Scientist: The target is an NADH:ubiquinone oxidoreductase 30 kDa subunit domain-containing protein from the TACK group.

Its sequence, possibly a single domain: MSIADEIREKLRETLKDDYLDEKSDEYNRFYIRTHPNRIRETVKLLVDEFDGRLISISANDLGFEGFDLVYHFDFSHKEKSLHIAIKVRIPRSNPSIDSVADIAWSANWAERELMDLMGIKFVGHPDPRRLFLPYAWPSEEVA

The starting minibinder: NDFPEPGYPSDEQLKLMHLRLLGTMLIDLAQWMREAKDAGDEARYQMWRRGFMKTEAEFIRVLNR

The two are predicted to dock like this:
């Protein structure tokens, strides 16, 4: 069973009926939709259990449909070309979602950019200058 | 069948998204290092410098993919 299969199986077990949709391509990439209120649990699973690397958060403005937020995770250190994107939809009026910057440190910068550019509120987003953990980044140690 | 079909990001687009994020982190870290240095705050300087070095290593690694 591939790492991709393990991650997707665990996500289905965790999210259950909130595993709303999945799309994949021939390049070992998976796009999985869930509800925005499951974002923290989902990111925690991908980062803490599978050492996923958050490389970006993008936002698609859908007009009256709201915003699609896409959390892009790289797993290429575990399986060649493995990429998993988590998609959530938030309403256009007062768009907000819980921050994941305490789980994935790069999210601090990614979320700030979206707050600045799109006006999306990330609830609990900390000032990065107040976050101090000696090894908040994924390990980069060479053997 | 409502799944969006407009193109997946290519490998090159994902690389650029990642480099852009890492680049913004490097800019902030460099500024915070300068501020700490100017203030004589050696502990904060070394903290940000370690973060800068790790972020720079990842940037270079991604760039060379």
């Amino acid at each position: 069973m591939s790492i991709a299969d393990e991650i997707r199986e665990k996500l289905r077990e965790t999210l259950k009926d909130d595993y709303l949709d999945e799309k994949s391509d021939e390049y070992n990439r998976f796009y999985i939709r869930t509800h925005p209120n499951r974002i923290r649990e989902t990111v925690k699973l991908l980062v803490d259990e599978f050492d996923g690397r958050l490389i970006s958060i993008s936002a698609n403005d859908l007009g009256f449909e709201g915003f699609d937020l896409v959390y892009h995770f790289d797993f290429s250190h575990k399986e060649k070309s493995l990429h998993i994107a988590i998609k959530v939809r938030i309403p256009r009026s007062n768009p907000s979602i819980d921050s994941v910057a305490d789980i994935a440190w790069s999210a601090n910068w990614a979320e700030r950019e979206l707050m600045d550019l799109m006006g999306i509120k990330f609830v609990g987003h900390p000032d990065p200058r107040r976050l101090f953990l000696p090894y908040a980044w994924p390990s980069e140690e060479v053997a | 069948n409502d799944f969006p079909e407009p193109g997946y990001p290519s490998d090159e687009q994902l690389k650029l998204m990642h480099l852009r994020l890492l680049g913004t982190m490097l800019i902030d870290l460099a500024q915070w290092m300068r501020e700490a240095k100017d203030a004589g705050d050696e502990a904060r300087y070394q903290m940000w410098r370690r973060g800068f070095m790790k972020t720079e290593a990842e940037f270079i690694r991604v760039l060379n993919r």

Colleague: Every structure and binding outcome here is predicted rather than measured.

Scientist: Suppose we make E58→L in the binder's second helix. Is that an upgrade?

Colleague: No, the prediction is more of a wash. Neither side chain keeps steady contact with the target, which probably explains it. The starting design remains the running best.

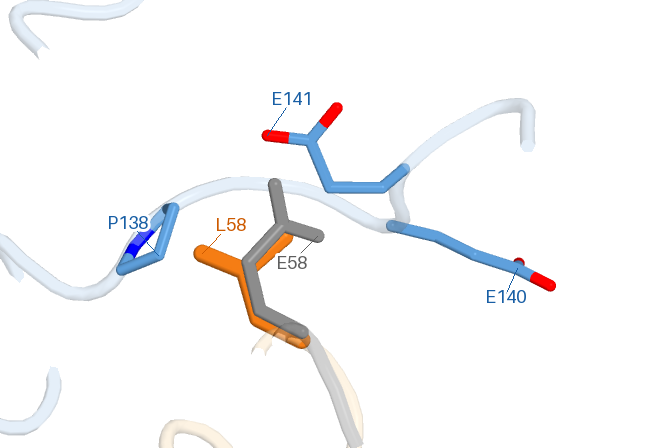
E58→L, with the old side chain gray, the new one orange, and target P138, E140 and E141 blue. Each close-up shows one of several predicted models, with close polar atoms joined by dashes; the description keeps to bonds found in a majority of the models.

Scientist: Up, down or flat for M25→R, in the first helix?

Colleague: Predicted binding goes down, so methionine stays. It rests against target S106, W109 and W137. Arginine keeps W109, reaches W105 and forms a salt bridge with target E141, but gives up S106 and W137. This aromatic patch seems to prefer an uncharged side chain.

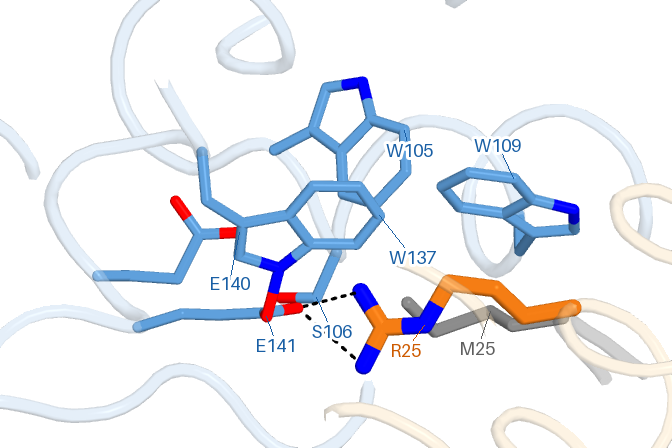
M25→R with target W105, S106, W109, W137 and E141.

Scientist: What happens with L14→I, earlier in that helix?

Colleague: Modelled binding is roughly unchanged, and leucine stays. It touches target I55 and H83, whereas isoleucine keeps only H83. Binder M25 meanwhile picks up target W105. A similarly sized hydrophobic residue appears acceptable here.

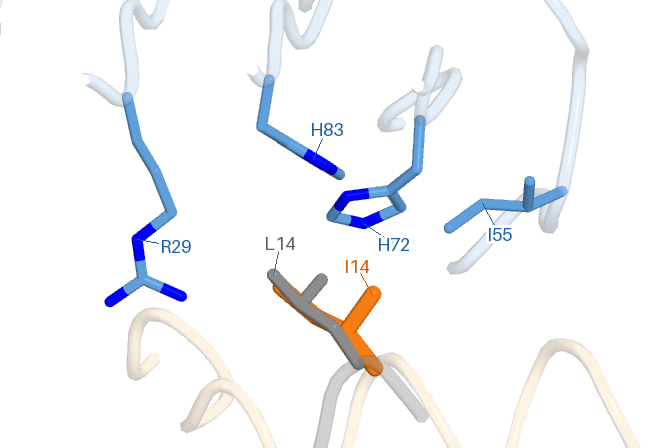
L14→I with target I55, H72 and H83.

Scientist: Would H18→L with M25→L, both in the first helix, be an upgrade?

Colleague: No, a large predicted downgrade, and neither is kept. Binder H18 lies against target I55, and M25 against the tryptophan patch. The mutant cannot be placed reliably on the target, so contacts don't reveal which mutation is responsible.

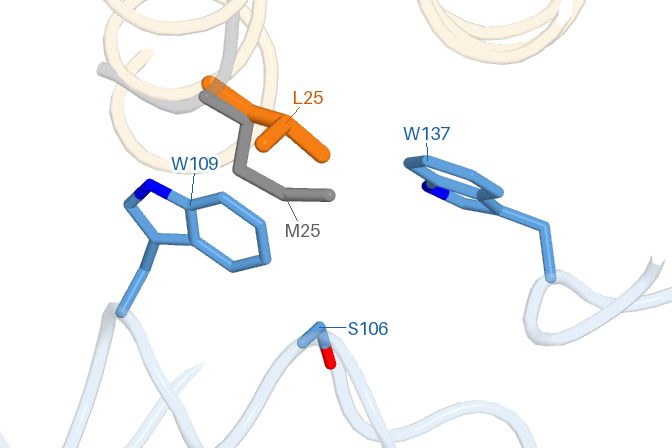
M25→L laid onto the earlier pose, with target S106, W109 and W137.

Scientist: Up, down or flat for S10→E in the opening loop, plus D28→Q in the first helix?

Colleague: Sharply down in the prediction, so both are dropped. Binder S10 only grazes target R29, while D28 hydrogen-bonds to target W109 and pairs with R112. Losing that charge pair could hurt, but two residues change and the mutant's placement is uncertain.

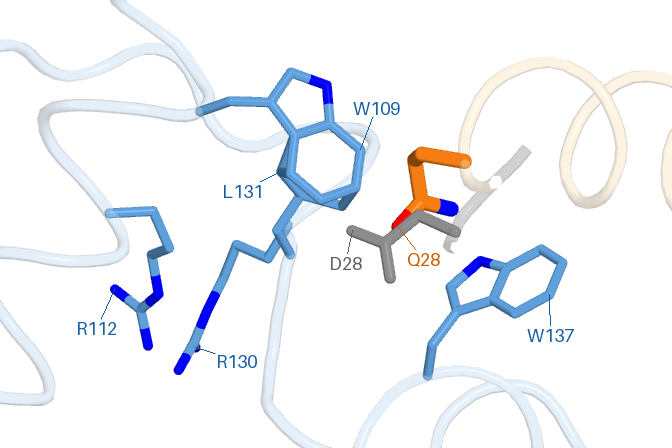
D28→Q with target W109, R112 and W137.

Scientist: What happens if we go with M47→N and G51→K in the second helix?

Colleague: Predicted binding improves, and this becomes the running best. Asparagine gives up methionine's contact with target F132. Where glycine merely brushes target W137, lysine lies against W105. The binder shifts, bringing its M25 and L29 onto W105 too. Covering that ring may be the benefit, though neither mutation can take sole credit.

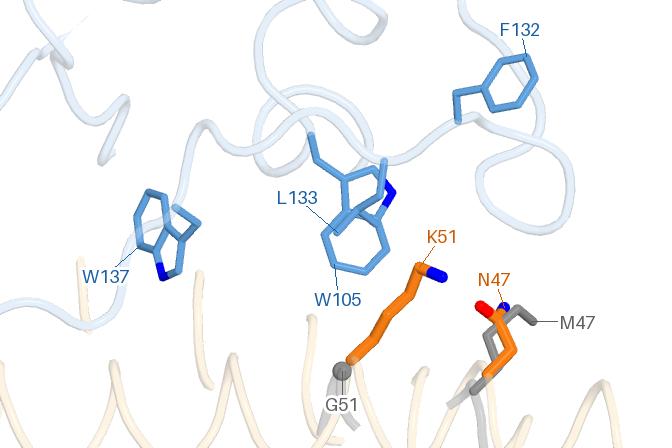
G51→K and M47→N with target W105, F132 and W137.

Scientist: Suppose we add P6→G in the opening loop, together with D28→Q. An upgrade?

Colleague: No, a predicted downgrade, so neither stays. Binder position 6 has no lasting contact either way. At 28, glutamine only skims target W109, losing the hydrogen bond and the R112 salt bridge. That suggests the negative charge matters, although glycine could also loosen the loop.

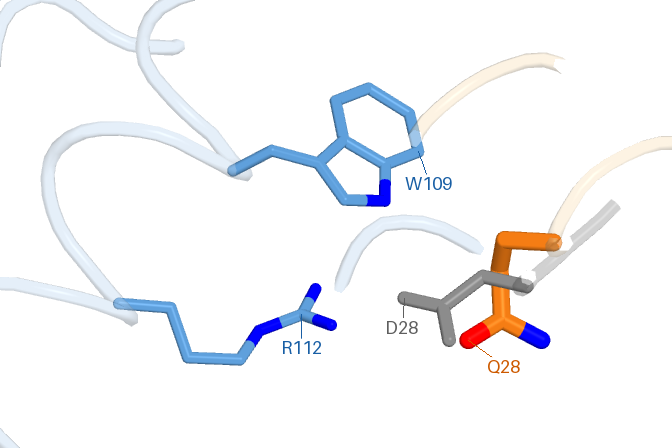
D28→Q with target W109 and R112.

Scientist: Up, down or flat for L21→N and L22→G, midway along the first helix?

Colleague: Far down, by prediction, and both leucines stay. L21 nestles against target I55, W109 and A110, and L22 against W137. No dependable bound arrangement emerges for the mutant. Lost hydrophobic surface and a helix weakened by glycine are both plausible causes.

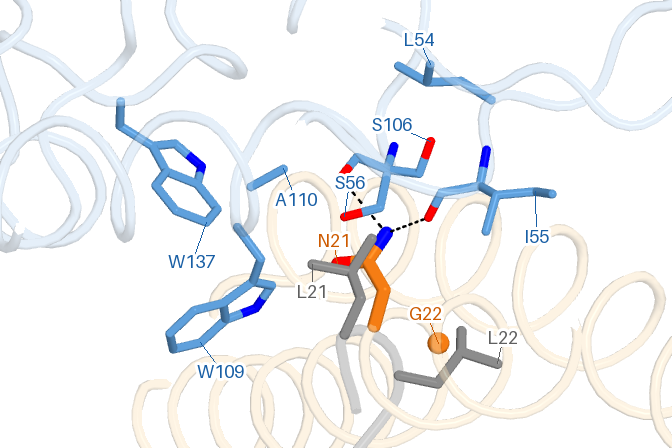
L21→N and L22→G with target I55, W109, A110 and W137.

Scientist: What happens with S10→A and L21→Q?

Colleague: Binding is expected to weaken, so the running best stands. Alanine grazes target R29 just as serine does. Glutamine makes only glancing contact with target I55, W109, A110 and their neighbours, and the binder moves. A polar amide probably suits that hydrophobic spot poorly, though this mutant doesn't isolate it.

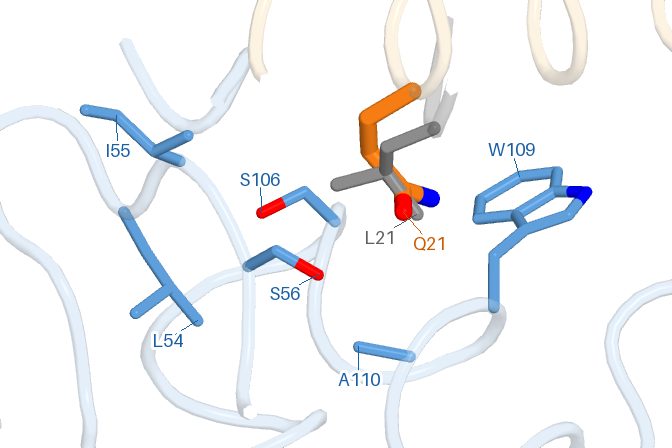
L21→Q with target I55, S56, S106, W109 and A110.

Scientist: Suppose we swap in E5→W in the opening loop. Is that an upgrade?

Colleague: Yes, a large predicted upgrade, and the new running best. Glutamate forms salt bridges with target K23 and K87. Tryptophan instead spreads across Y31, I32, V70, A85 and K87 on the target's strands. The pose adjusts, and the backbones of binder P4 and P6 gain hydrogen bonds to target K23 and N60, while binder L21 leaves target I55. Burying a broad ring there seems to anchor the loop better than the charge pairs do.

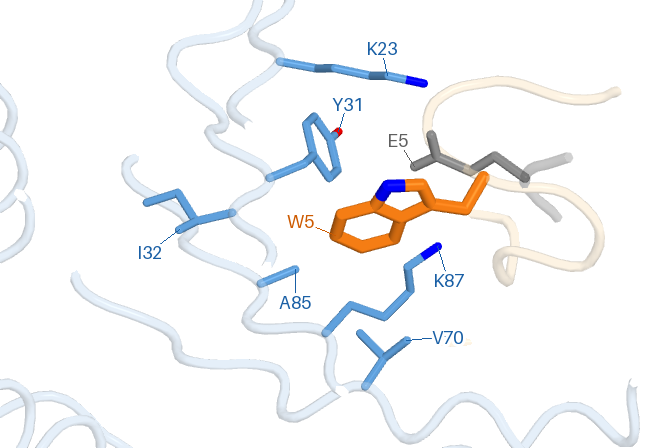
E5→W with target K23, Y31, I32, V70, A85 and K87.

Scientist: Up, down or flat for W32→F, late in the first helix?

Colleague: Down in the prediction, so tryptophan stays. It contacts target W109 and P128, whereas phenylalanine contacts P128 and R129. The binder shifts, and its W5 loses target I32 and A85. The larger ring may be needed to reach W109 and keep the binder seated.

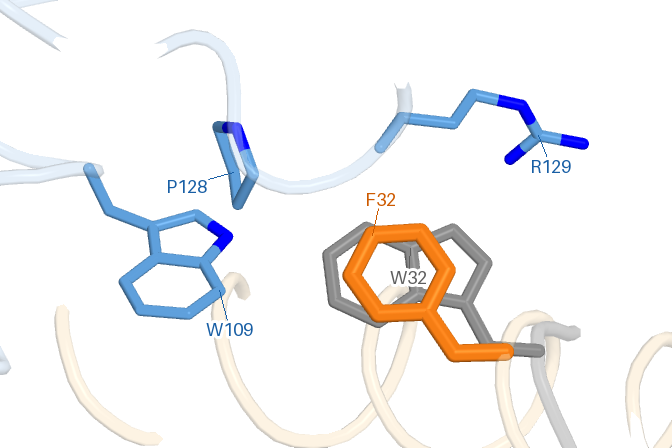
W32→F with target W109, P128 and R129.

Scientist: What happens if W32→F comes with nearby R34→Q?

Colleague: Modelled binding is again weaker than the running best, and both are dropped. Binder position 34 has no steady partner before or after. Phenylalanine again misses target W109, and binder W5 again loses target I32 and A85, so W32→F is probably explanation enough.

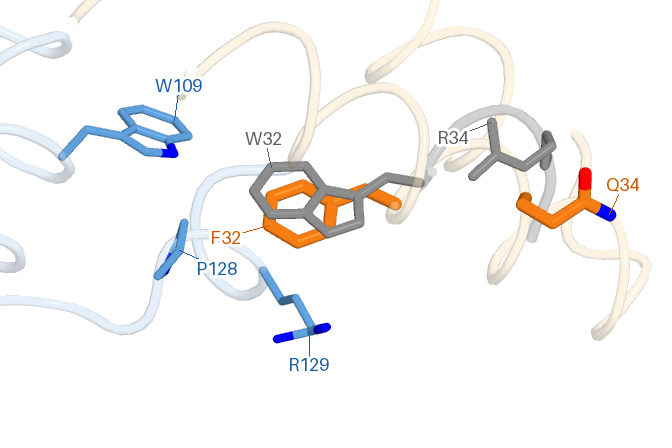
W32→F and R34→Q with target W109, P128 and R129.

Scientist: Would W32→Q be an upgrade alongside W48→V in the second helix?

Colleague: No, a computed downgrade, and both tryptophans stay. Glutamine trades packing against target W109 and P128 for faint contact with D127 and R129. Valine loses W48's hold on target W105 and F132. The binder also shifts and its loop contacts rearrange. Losing either ring could contribute.

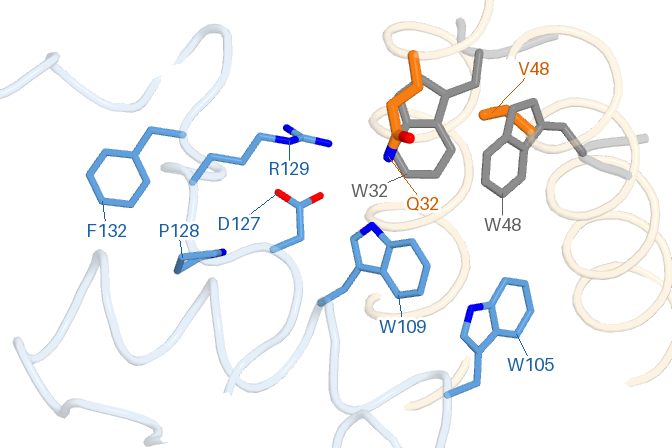
W32→Q and W48→V with target W105, W109, P128 and F132.

Scientist: Up, down or flat for L14→G?

Colleague: Predicted binding falls steeply, so leucine stays. In the running best it leans on target H72, while glycine hardly reaches I55. The pose changes and binder W5 loses target I32 and V70. Since isoleucine is tolerated earlier, the position probably needs hydrophobic bulk, more helix support than glycine gives, or both.

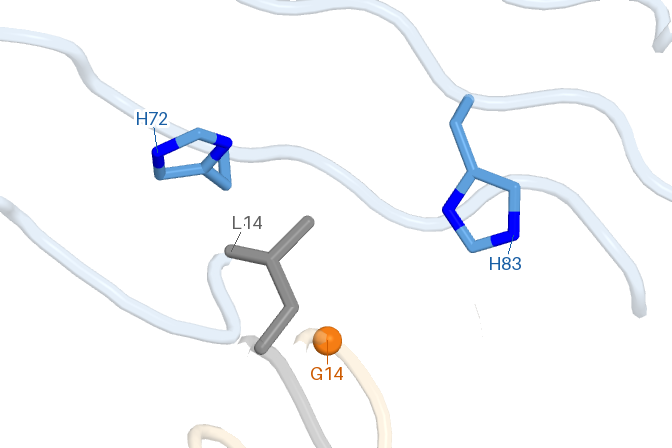
L14→G with target H72 and H83.

Scientist: What happens with M25→L alone?

Colleague: Predicted binding gets much weaker, and methionine stays. It fits among target W105, S106 and W109, but the mutant has no trustworthy pose to inspect. With arginine also unfavourable, my inference is that this site wants a chain both nonpolar and flexible, without leucine's branch.

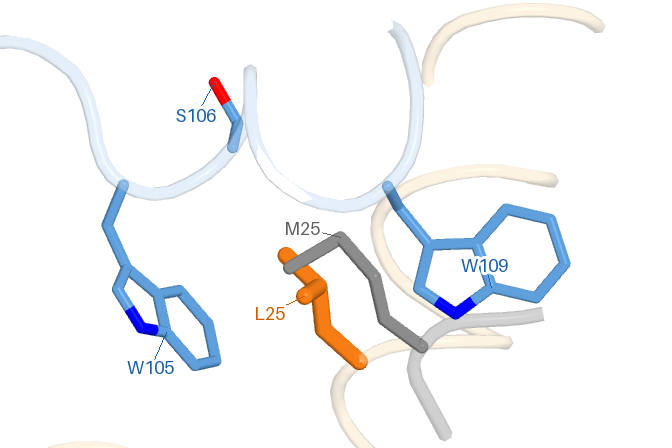
M25→L with target W105, S106 and W109.

Scientist: Suppose we combine T24→S in the first helix with R65→Q at the C-terminus. An upgrade?

Colleague: Yes, a predicted upgrade, and both join the running best. Threonine presses on target W109, which serine only brushes. Position 65 has no steady contact in either design. Binder L21 regains target I55, perhaps because the helix has more room to settle, but the contacts don't clearly explain the gain or separate the mutations.

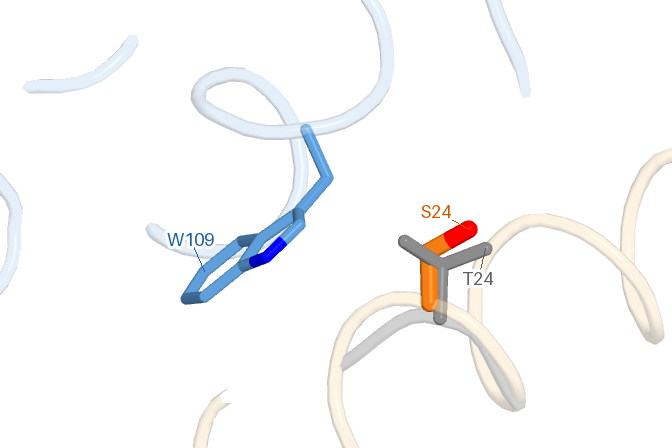
T24→S with target W109.

Scientist: Up, down or flat for W5→R, plus R61→L in the second helix?

Colleague: Far down in the prediction, so neither is kept. Leucine removes a possible repulsion between binder R61 and target R53. But arginine at 5 keeps none of tryptophan's packing, the binder shifts, and its F3 comes off target K23, D25 and Y31. Given the effect of E5→W alone, losing that ring is the likelier cause.

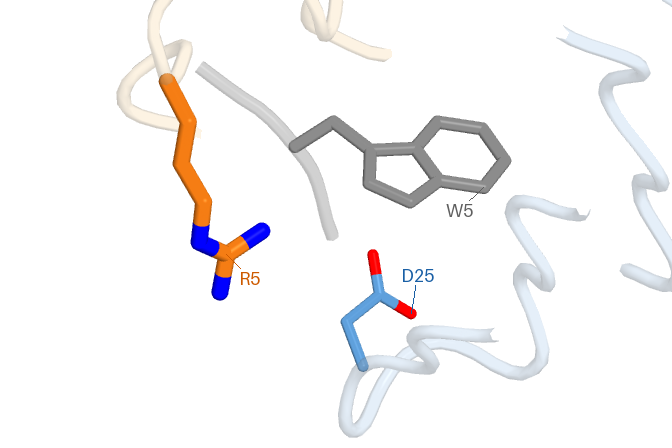
W5→R with target D25, the old binder laid onto the new pose.

Scientist: What happens if we go with F3→Y in the opening loop?

Colleague: Binding is predicted to get much weaker, so phenylalanine stays. It sits against target K23, D25 and Y31, whereas tyrosine only skims D25 and R29. Binder P4 also loses its hydrogen bond to target K23, and binder W5 loses target I32. The added hydroxyl may not fit, unsettling the neighbouring loop residues.

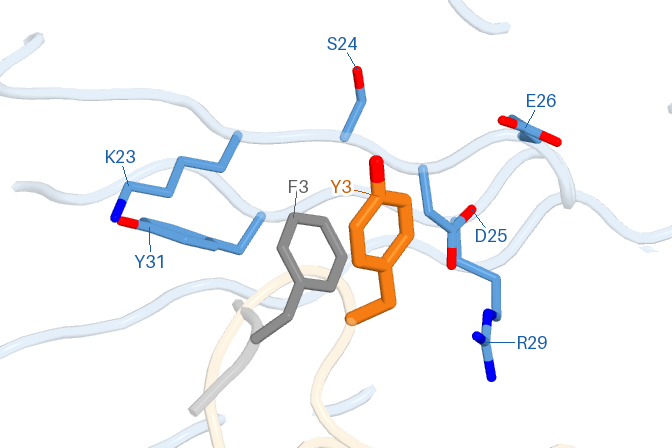
F3→Y with target K23, D25, R29 and Y31.

Scientist: Which design is best overall?

Colleague: The one carrying E5→W, T24→S, M47→N, G51→K and R65→Q. It is predicted to bind far better than the start, with a confidently modelled interface.

Its sequence: NDFPWPGYPSDEQLKLMHLRLLGSMLIDLAQWMREAKDAGDEARYQNWRRKFMKTEAEFIRVLNQ

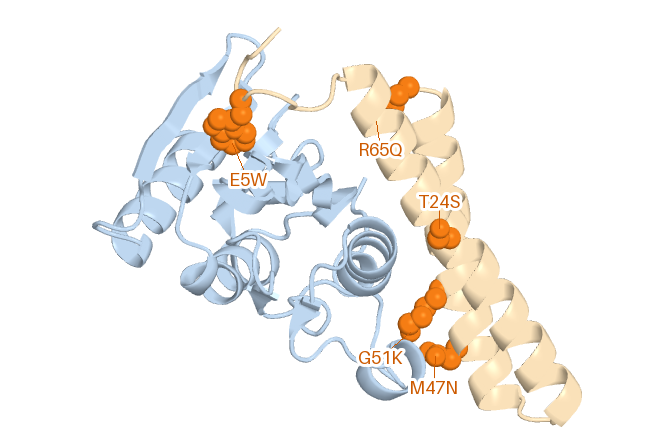
The final complex, with the target pale blue, the binder pale orange, and side chains that differ from the start as orange spheres.

Scientist: So what does this target want from a binder?

Colleague: The predictions favor an aromatic loop on the target's strands. Binder W5 covers the patch around target Y31, I32, V70 and A85, and is the clearest single gain. Beside it, position 3 prefers phenylalanine, and the loop's backbone hydrogen-bonds to target K23 and N60.

Along the binder's first helix, they favor leucine or isoleucine at 14, leucine at 21, methionine at 25 and tryptophan at 32, with the last three gathered around target W109. Binder W48 and K51 help cover target W105, though the evidence for them and for L21 comes from paired mutations. Charges complement this packing: binder D28 pairs with target R112 and seems worth keeping acidic, while binder D11, R20 and E35 make untested salt bridges to target R29, E113 and R129.

The predictions argue against glycine at 14, polar residues at 21, and trading the interface tryptophans for smaller or charged side chains. Even the conservative-looking F3→Y, M25→L and W32→F weaken predicted binding, so those positions appear to need a particular shape as well as hydrophobic character.